Designing a nanobody against a RelE family toxin

The starting design is a 120-residue nanobody (VHH) set against the helices and an exposed strand of its target, a type II toxin-antitoxin system RelE family toxin from Micrococcales. All structures and binding outcomes here are computed, not measured.

Target sequence: MSDTPSEDRAGDPGAWNVEVTGPALSWFRQLPEKAAAAIVEFVTGPLADNPRRLSKPLTNELLGLRTARRGDYRVLFTLDPEQHVLYVHRIEHRSSVYKAR

Starting design: ELQLVESGGGLVQAGGSLTVSCAASGDISRIFIMGWSRQAPGKERELVAEILTGGLTFYADTVKGRFTISRDNAKNTLYLQMNSLKPEDTAMYYCAAHRYTPSNRQLDHWGQGTQVTVSG

Folding the sequences together gives this model.
Amino acid sequence: MSDTPSEDRAGDPGAWNVEVTGPALSWFRQLPEKAAAAIVEFVTGPLADNPRRLSKPLTNELLGLRTARRGDYRVLFTLDPEQHVLYVHRIEHRSSVYKAR
Amino acid sequence: ELQLVESGGGLVQAGGSLTVSCAASGDISRIFIMGWSRQAPGKERELVAEILTGGLTFYADTVKGRFTISRDNAKNTLYLQMNSLKPEDTAMYYCAAHRYTPSNRQLDHWGQGTQVTVSG
Repeated sequence: MSDTPSEDRAGDPGAWNVEVTGPALSWFRQLPEKAAAAIVEFVTGPLADNPRRLSKPLTNELLGLRTARRGDYRVLFTLDPEQHVLYVHRIEHRSSVYKAR
Repeated sequence: ELQLVESGGGLVQAGGSLTVSCAASGDISRIFIMGWSRQAPGKERELVAEILTGGLTFYADTVKGRFTISRDNAKNTLYLQMNSLKPEDTAMYYCAAHRYTPSNRQLDHWGQGTQVTVSG
């Protein structure tokens, strides 16, 4: 029971703990307040409950970077299954997809 | 207006633990970002930890794994639990609240600080 596989259902033995990286904190500070609040609700709620179902790999799988859409924005994040932590790295407006900052 | 009052600082031996608290005079549920910064004598103030509405957290590398930030909106209080304290953690610890104005400008509020001294 305790070693249930990390499938969509089984890979979520409880909501993921969400942490913001330094770069992501800078992105949050630049967002309009309503957008920032909506993204926080998304990341701490639905995304934390089932991050793999609600996202897709952004580039190649070796980097582990995933993207999830919320309205006009994309949340770029990684997962640490060993610590059960979801790390938010960037929040981009959809028209700015794949830009380096 | 919004007042932030830190408490719980003191003298603790290296390896010990301490919790500092920040009581807000108003409703913190409308404050998007709250956090802790610290300043040691002769050094610049550095960010220690922040927590966003909804529970997202950030920790400086120097404290990750040892410190835990939390907030209780019902009590209008922000906490910083500090474990495995080191002499390098000695500093004045400041509570901060970062809120948006209606025009989406950030407005910062700071407390007066509480001293944490780690000996040994």

Numbering is sequential along each chain and follows no antibody scheme. Target residues are labelled as such, and all others belong to the binder.

CDR2 lies along the strand, where Thr57 forms a backbone hydrogen bond with target Val20. Beside it, Leu56 rests on target Val18, Val20, Phe28, Val40 and Thr44, while Phe58 covers target Thr21, Gly22 and Leu25. Leu52 touches target Phe28, and Glu50 forms a salt bridge with target Arg29.

In CDR1, Phe32 meets target Phe28 and Ala36, and Ile33 meets target Arg29. In CDR3, Tyr100 lies against target Glu33 and hydrogen bonds to the backbone of target Phe28 and Leu31. Each design is made from the running best, initially this starting design, and only substitutions from an improved design carry forward.

1. Gly54 to Val is paired with Tyr100 to Asp. Gly54 grazes target Val40 and Thr44, while Tyr100 bonds to the target backbone. The design is predicted to bind worse, and no reliable pose emerges. Aspartate may be too short to make tyrosine's bonds and may be repelled by target Glu33, although the valine could also contribute.

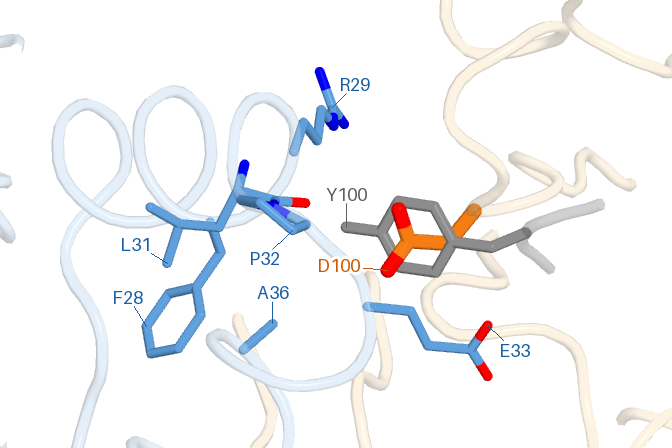
Tyr100 to Asp near target Phe28, Leu31 and Glu33, with the old side chain gray, the new one orange and target residues blue. Dashes in these pictures mark polar contacts in a single prediction; the text goes by what most predictions agree on, which may be fewer bonds.

2. This design changes Leu56 to Phe and Tyr100 to Asn. Leu56 occupies the hydrophobic patch around target Val20 and Phe28, and Tyr100 lies against target Glu33. Predicted binding is weaker, with no dependable placement of the binder. A phenyl ring may crowd the patch, and asparagine lacks tyrosine's reach and broad packing surface.

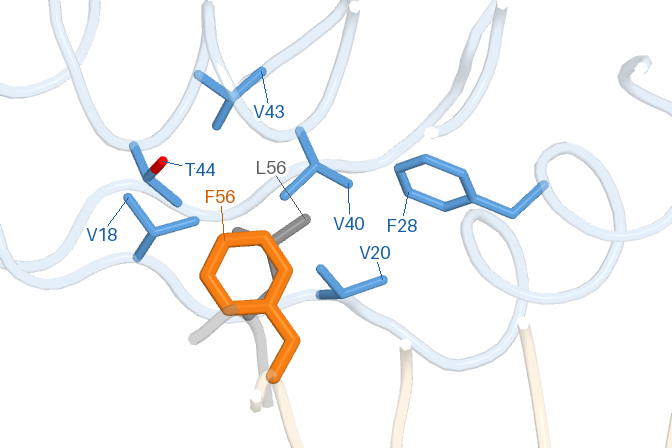
Leu56 to Phe among target Val18, Val20, Phe28, Val40 and Thr44.

3. The substitutions are Leu52 to Ile and Gln106 to Arg. Leu52 touches target Phe28, whereas Gln106 has no stable partner. The pair is predicted to impair binding, and the pose is uncertain. Branching closer to the backbone or added positive charge could be responsible, but there are no contacts to judge by.

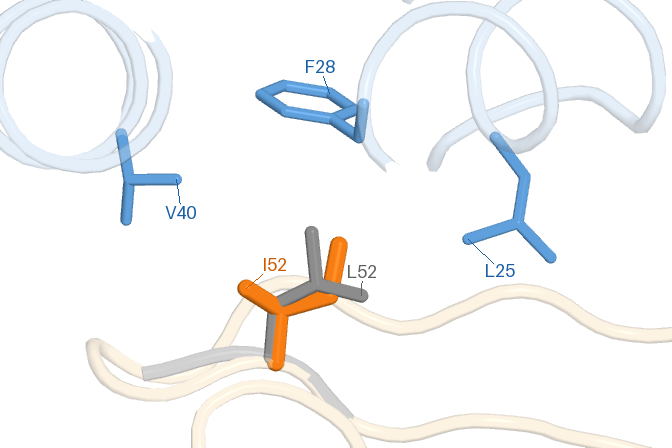
Leu52 to Ile beside target Leu25, Phe28 and Val40.

4. Arg105 to Leu and Leu107 to Glu alter two CDR3 residues with no lasting target contact. The design is predicted to bind better and becomes the running best. Neither new residue settles on the target in this model, but His98 now touches target Arg29, and Gln106 bonds to that arginine's backbone. A more negative loop may approach the positively charged arginine more easily.

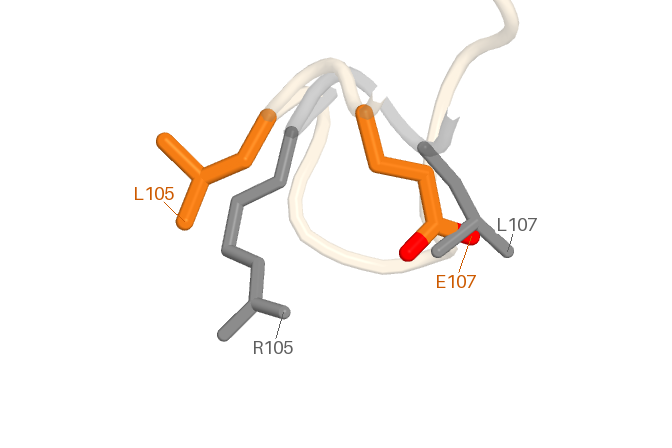
Arg105 to Leu and Leu107 to Glu, with no target residue near enough to show.

5. Leu56 to Ile comes with Asn104 to Gly. Leu56 sits in the hydrophobic patch, and in the running best Asn104 bonds to the backbone of target Glu33. Predicted binding is much stronger, making this the running best. Ile56 keeps leucine's partners and adds target Glu19, while Gly104 gives up its contact. Thr57 gains a backbone bond with target Val18, and Gln106 bonds to the backbone of target Leu31 but stops packing against target Arg29. Isoleucine favors extended strands and may improve the backbone pairing, while glycine may let CDR3 relax. Their contributions cannot be separated.

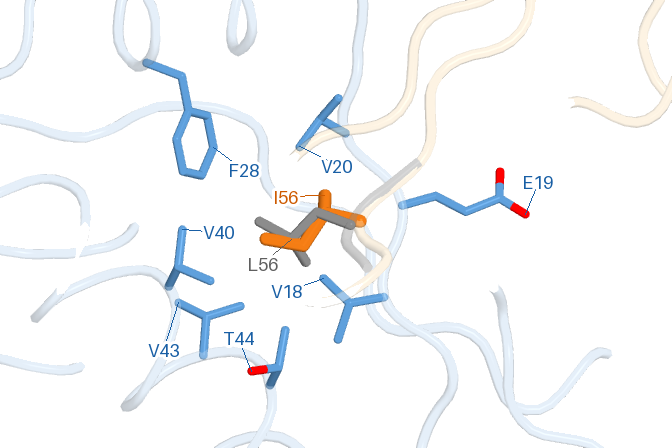
Leu56 to Ile among target Val18, Glu19, Val20, Phe28 and Val40.

6. Next come Phe58 to Leu and His98 to Gln. Phe58 covers target Val20, Thr21, Gly22 and Leu25, and His98 only brushes target Arg29. This design is expected to be a weaker binder. Both replacements keep those partners, and Glu50 and Leu52 now reach target Leu25, but Thr57 loses its bond to target Val18. A flat ring at position 58 may support the paired strands better than leucine does.

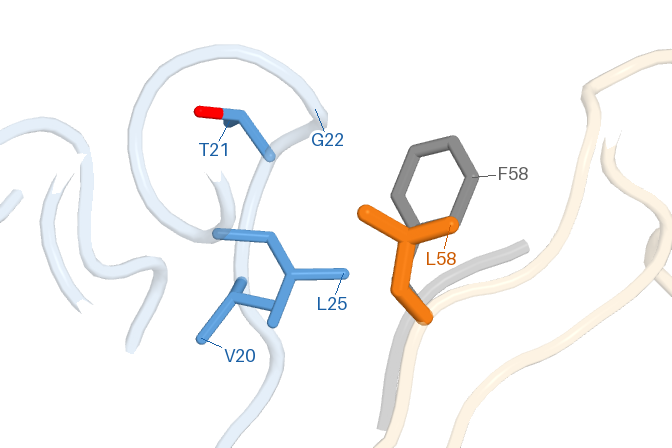
Phe58 to Leu against target Val20, Thr21, Gly22 and Leu25.

7. Thr53 to Arg is combined with Gly54 to Lys. Both old residues lightly touch target Val40, and Gly54 also grazes target Thr44. Predicted binding is about the same, so the running best stands. Arg53 makes only glancing contacts, while Lys54 rests on target Val40 and Thr44 and forms a salt bridge with target Glu41. Ile56 loses target Phe28. That loss, or the cost of taking charges out of water, may offset the new bridge.

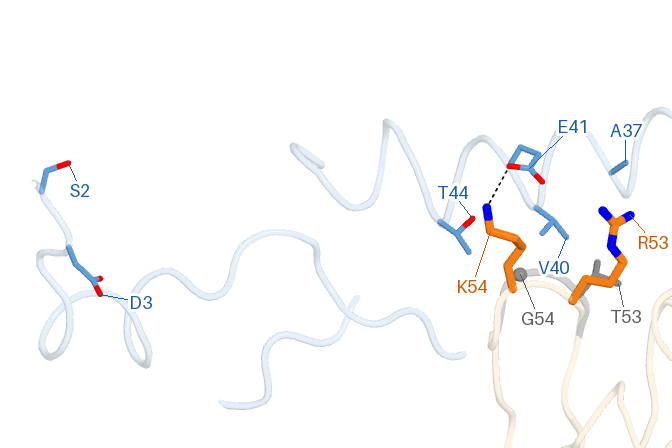
Gly54 to Lys and Thr53 to Arg near target Ala37, Val40, Glu41 and Thr44.

8. This design takes Gly54 to Gln and Phe58 to Leu. Gly54 skims target Val40 and Thr44, and Phe58 spans the surface around target Gly22. It is predicted to bind worse. Gln54 contacts target Val40 and hydrogen bonds to target Thr44, and Glu50 reaches target Leu25. However, Leu58 misses target Gly22 and Ile56 leaves target Phe28. The lost packing probably outweighs the added bond.

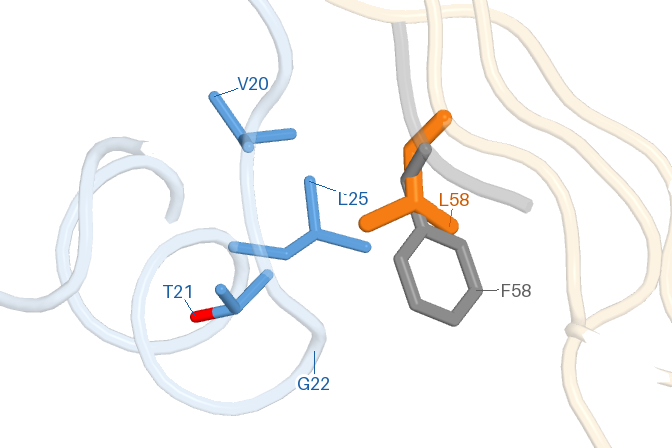
Phe58 to Leu beside target Val20, Thr21, Gly22 and Leu25.

9. His98 to Phe and Thr101 to Tyr both fall in CDR3. His98 brushes target Arg29, and Thr101 has no stable target contact. Predicted binding is much weaker. Neither new ring engages the target, the binder shifts, and Gln106 loses its bonds to the backbone of target Arg29 and Leu31. The added bulk may reshape the loop.

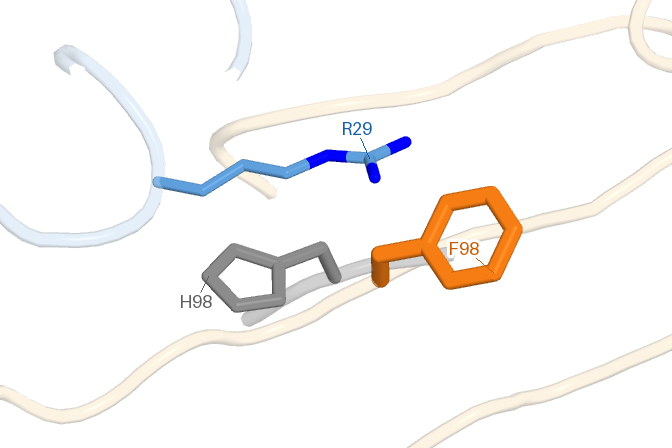
His98 to Phe near target Arg29.

10. His98 to Gly is paired with Ser103 to Asp. His98 makes slight contact with target Arg29, while Ser103 has no steady partner. The pair is predicted to improve binding, and this becomes the running best. Neither new residue holds the target, so the effect appears indirect. Tyr100 trades its contacts with target Leu31 and Pro32 for a bond to the backbone of target Phe28 and packing against target Ala36. Tyr59 gains target Glu19, while Ile56 loses target Phe28. Glycine may give CDR3 room to settle, though the aspartate could matter too.

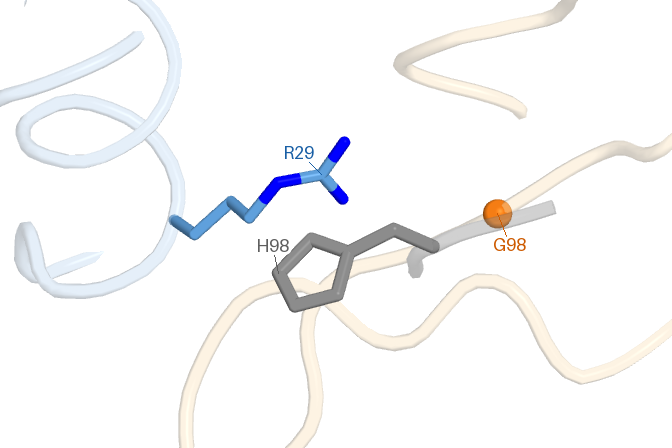
His98 to Gly near target Arg29.

11. Phe58 to Met and Tyr100 to Val replace two aromatic residues. Phe58 covers the surface around target Gly22, and Tyr100 touches target Phe28, Glu33 and Ala36. The design is expected to be a much weaker binder and has no reliable pose. Neither replacement offers a flat ring, and valine's side chain cannot hydrogen bond, so both sites may suffer.

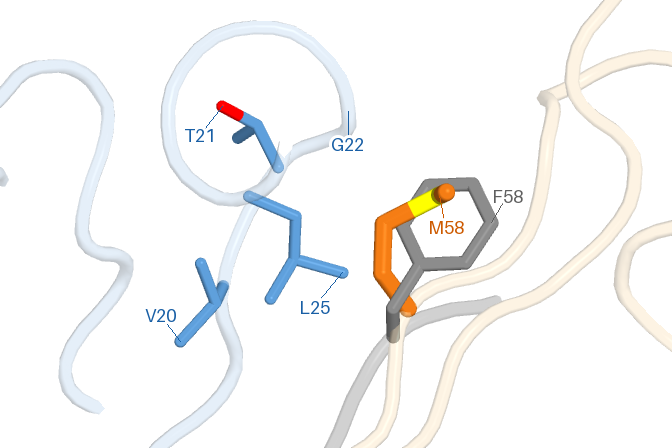
Phe58 to Met beside target Val20, Thr21, Gly22 and Leu25.

12. Gly54 to Gln and Phe58 to Leu are now made in the presence of Gly98 and Asp103. Gly54 still skims target Val40 and Thr44, and Phe58 still covers target Gly22 and its neighbors. The design is predicted to bind far worse. Gln54 again bonds to target Thr44, and Leu58 again misses target Gly22. Ile33 and Leu52 gain target Leu25, but Thr57 loses its bond to target Val18, Tyr59 leaves target Glu19, and Tyr100 switches its bond from target Phe28 to target Leu31. The pair seems to loosen the fit along the strand.

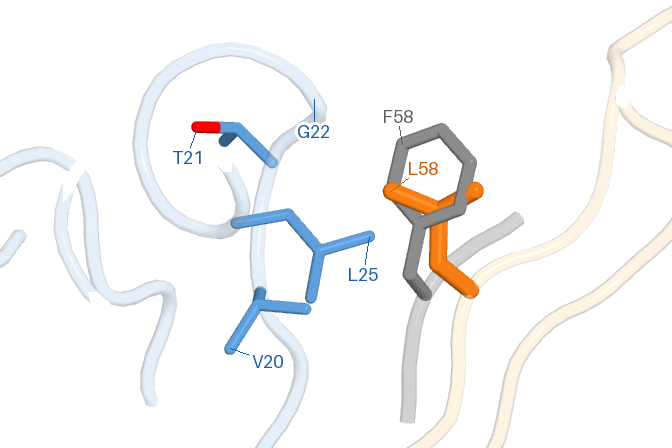
Phe58 to Leu with target Val20, Thr21, Gly22 and Leu25.

13. Gly54 to Lys accompanies Tyr100 to Ile. Gly54 lies at the edge of target Val40 and Thr44, while Tyr100 bonds to the backbone of target Phe28. Predicted binding is far weaker, and the binder cannot be placed with confidence. Lys54 is tolerated in design 7, which points to the loss of tyrosine's ring and hydroxyl as the likelier cause.

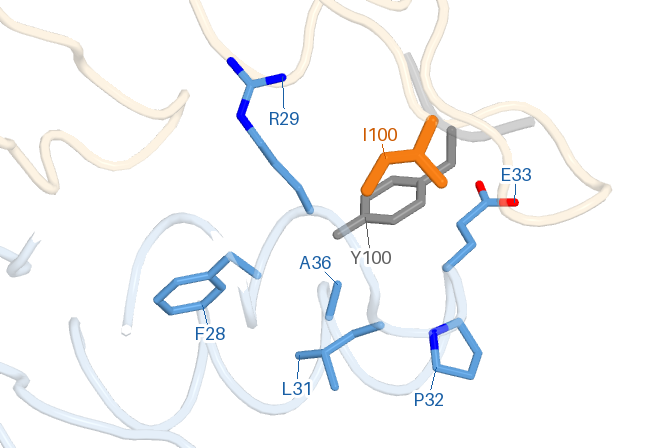
Tyr100 to Ile near target Phe28, Glu33 and Ala36.

14. The substitutions are Leu52 to Ile and Thr53 to Pro. Leu52 rests on target Phe28, and Thr53 grazes target Val40. Together they are predicted to impair binding. Ile52 keeps its partner and Pro53 skims target Val40 and Thr44, but Tyr59 leaves target Glu19. Tyr100 exchanges target Phe28 and Ala36 for target Leu31 and Pro32. A more constrained CDR2 may alter how the rest of the binder sits.

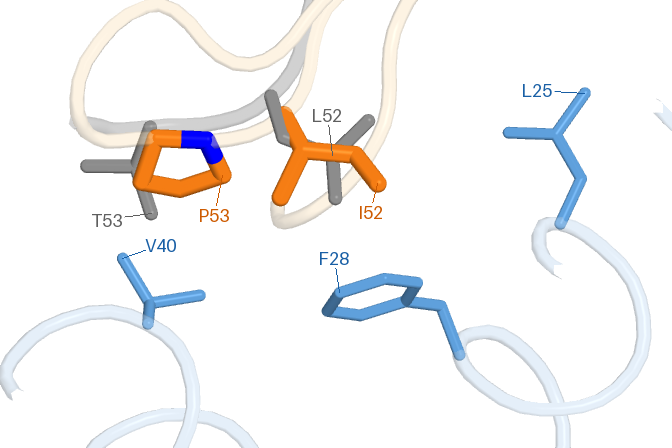
Leu52 to Ile and Thr53 to Pro near target Leu25, Phe28 and Val40.

15. Thr57 to Ser comes with Phe58 to Arg. Thr57 pairs with the backbone of target Val18 and Val20, and Phe58 covers target Val20, Thr21, Gly22 and Leu25. The design is predicted to bind much worse. Ser57 makes neither backbone bond, Arg58 retains only target Val20 and Gly22, and Tyr59 and Tyr100 lose or exchange contacts. Serine favors strands less than threonine does, and a charged side chain probably suits this largely nonpolar surface poorly.

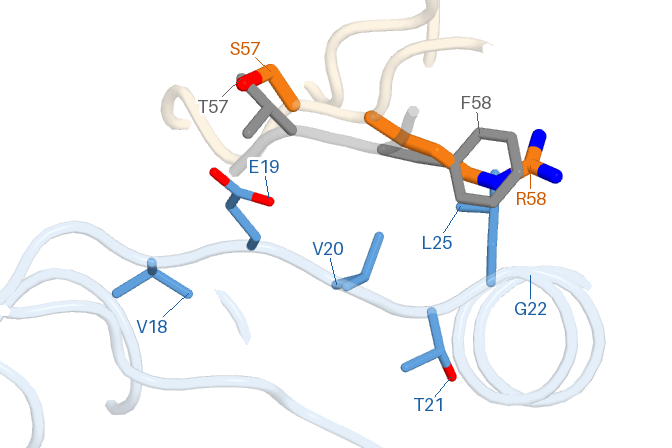
Phe58 to Arg and Thr57 to Ser along target Val18 through Gly22 and target Leu25.

16. This design changes Ile33 to Leu and Tyr100 to Asp. Ile33 just reaches target Leu25, while Tyr100 touches target Phe28, Glu33 and Ala36. It is expected to be a far weaker binder, with no trustworthy pose. As in design 1, a short acidic side chain beside target Glu33 is a plausible cause.

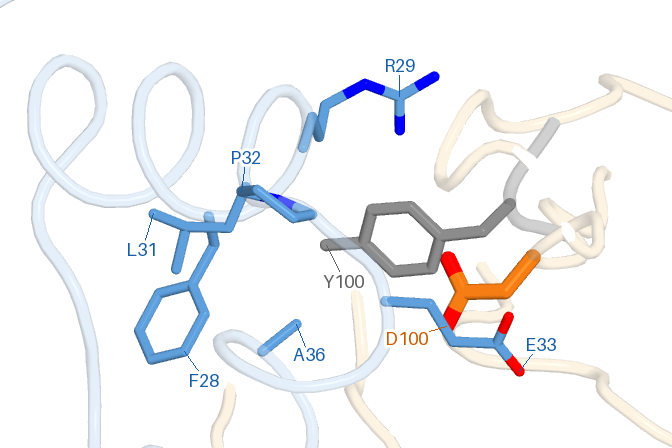
Tyr100 to Asp near target Phe28, Glu33 and Ala36.

17. Gly55 to Leu is combined with Leu105 to Ile. Gly55 grazes target Val18, and in the running best Leu105 both lies against target Arg29 and shares a backbone hydrogen bond with it. Predicted binding is much weaker. Leu55 reaches target Thr44, but Ile105 hardly touches the arginine and Tyr100 loses its bond to target Phe28. New contacts with target Arg29, from Ile33 and an Asp108 salt bridge, apparently do not compensate. Either substitution may restrict the shape of its loop.

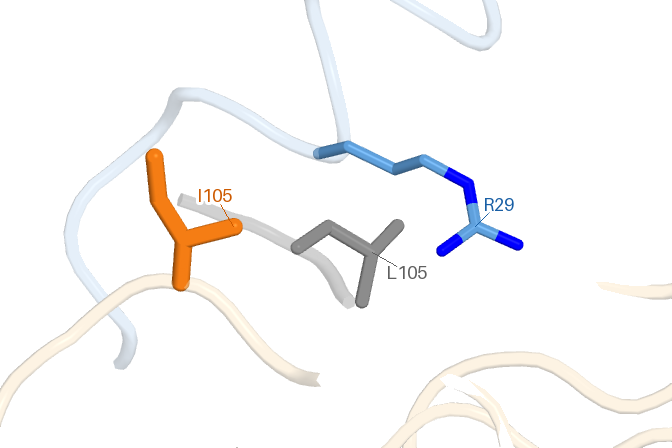
Leu105 to Ile near target Arg29, with the old binder laid onto the new pose.

The overall best is design 10, which has a confidently modelled interface and is predicted to bind far better than the start. It carries Leu56 to Ile, His98 to Gly, Ser103 to Asp, Asn104 to Gly, Arg105 to Leu and Leu107 to Glu.

Final sequence: ELQLVESGGGLVQAGGSLTVSCAASGDISRIFIMGWSRQAPGKERELVAEILTGGITFYADTVKGRFTISRDNAKNTLYLQMNSLKPEDTAMYYCAAGRYTPDGLQEDHWGQGTQVTVSG

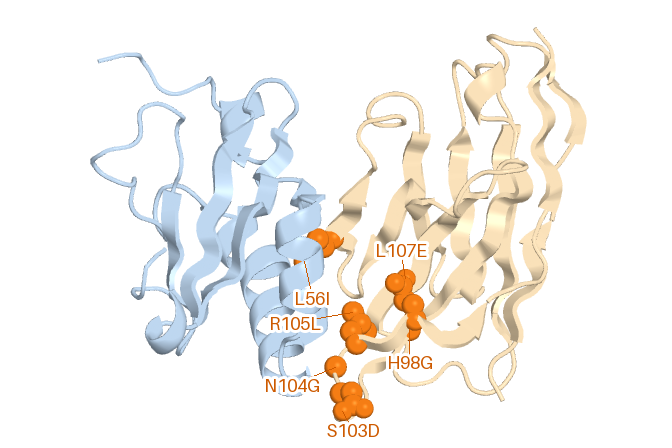
The whole final complex, with the target pale blue, the binder pale orange and side chains that differ from the start as orange spheres.

Because substitutions come in pairs, preferences at single positions remain inferences. In CDR2, the predictions favor a strand-forming Thr57 paired with target Val18 and Val20, a branched aliphatic Ile56 in the hydrophobic patch, and a flat Phe58 over target Gly22 and Leu25. Tyr59 adds contact with target Glu19, while hydrophobic Phe32 and Leu52 cover target Phe28.

In CDR3, they favor tyrosine at position 100, for its packing and its bond to the target backbone, within a loop that has glycines at positions 98 and 104 and added negative charge. Target Arg29 is held by Leu105 and by salt bridges from Glu50 and Glu107, while Arg30 pairs with target Glu33.

The predictions disfavor replacing Tyr100 or Phe58, adding bulky rings around positions 98 and 101, and disturbing the backbone bonds of Thr57 or Leu105. Extra polar contacts from position 54 bring no predicted gain in these designs, so preserving the aromatic packing and backbone pairing comes first.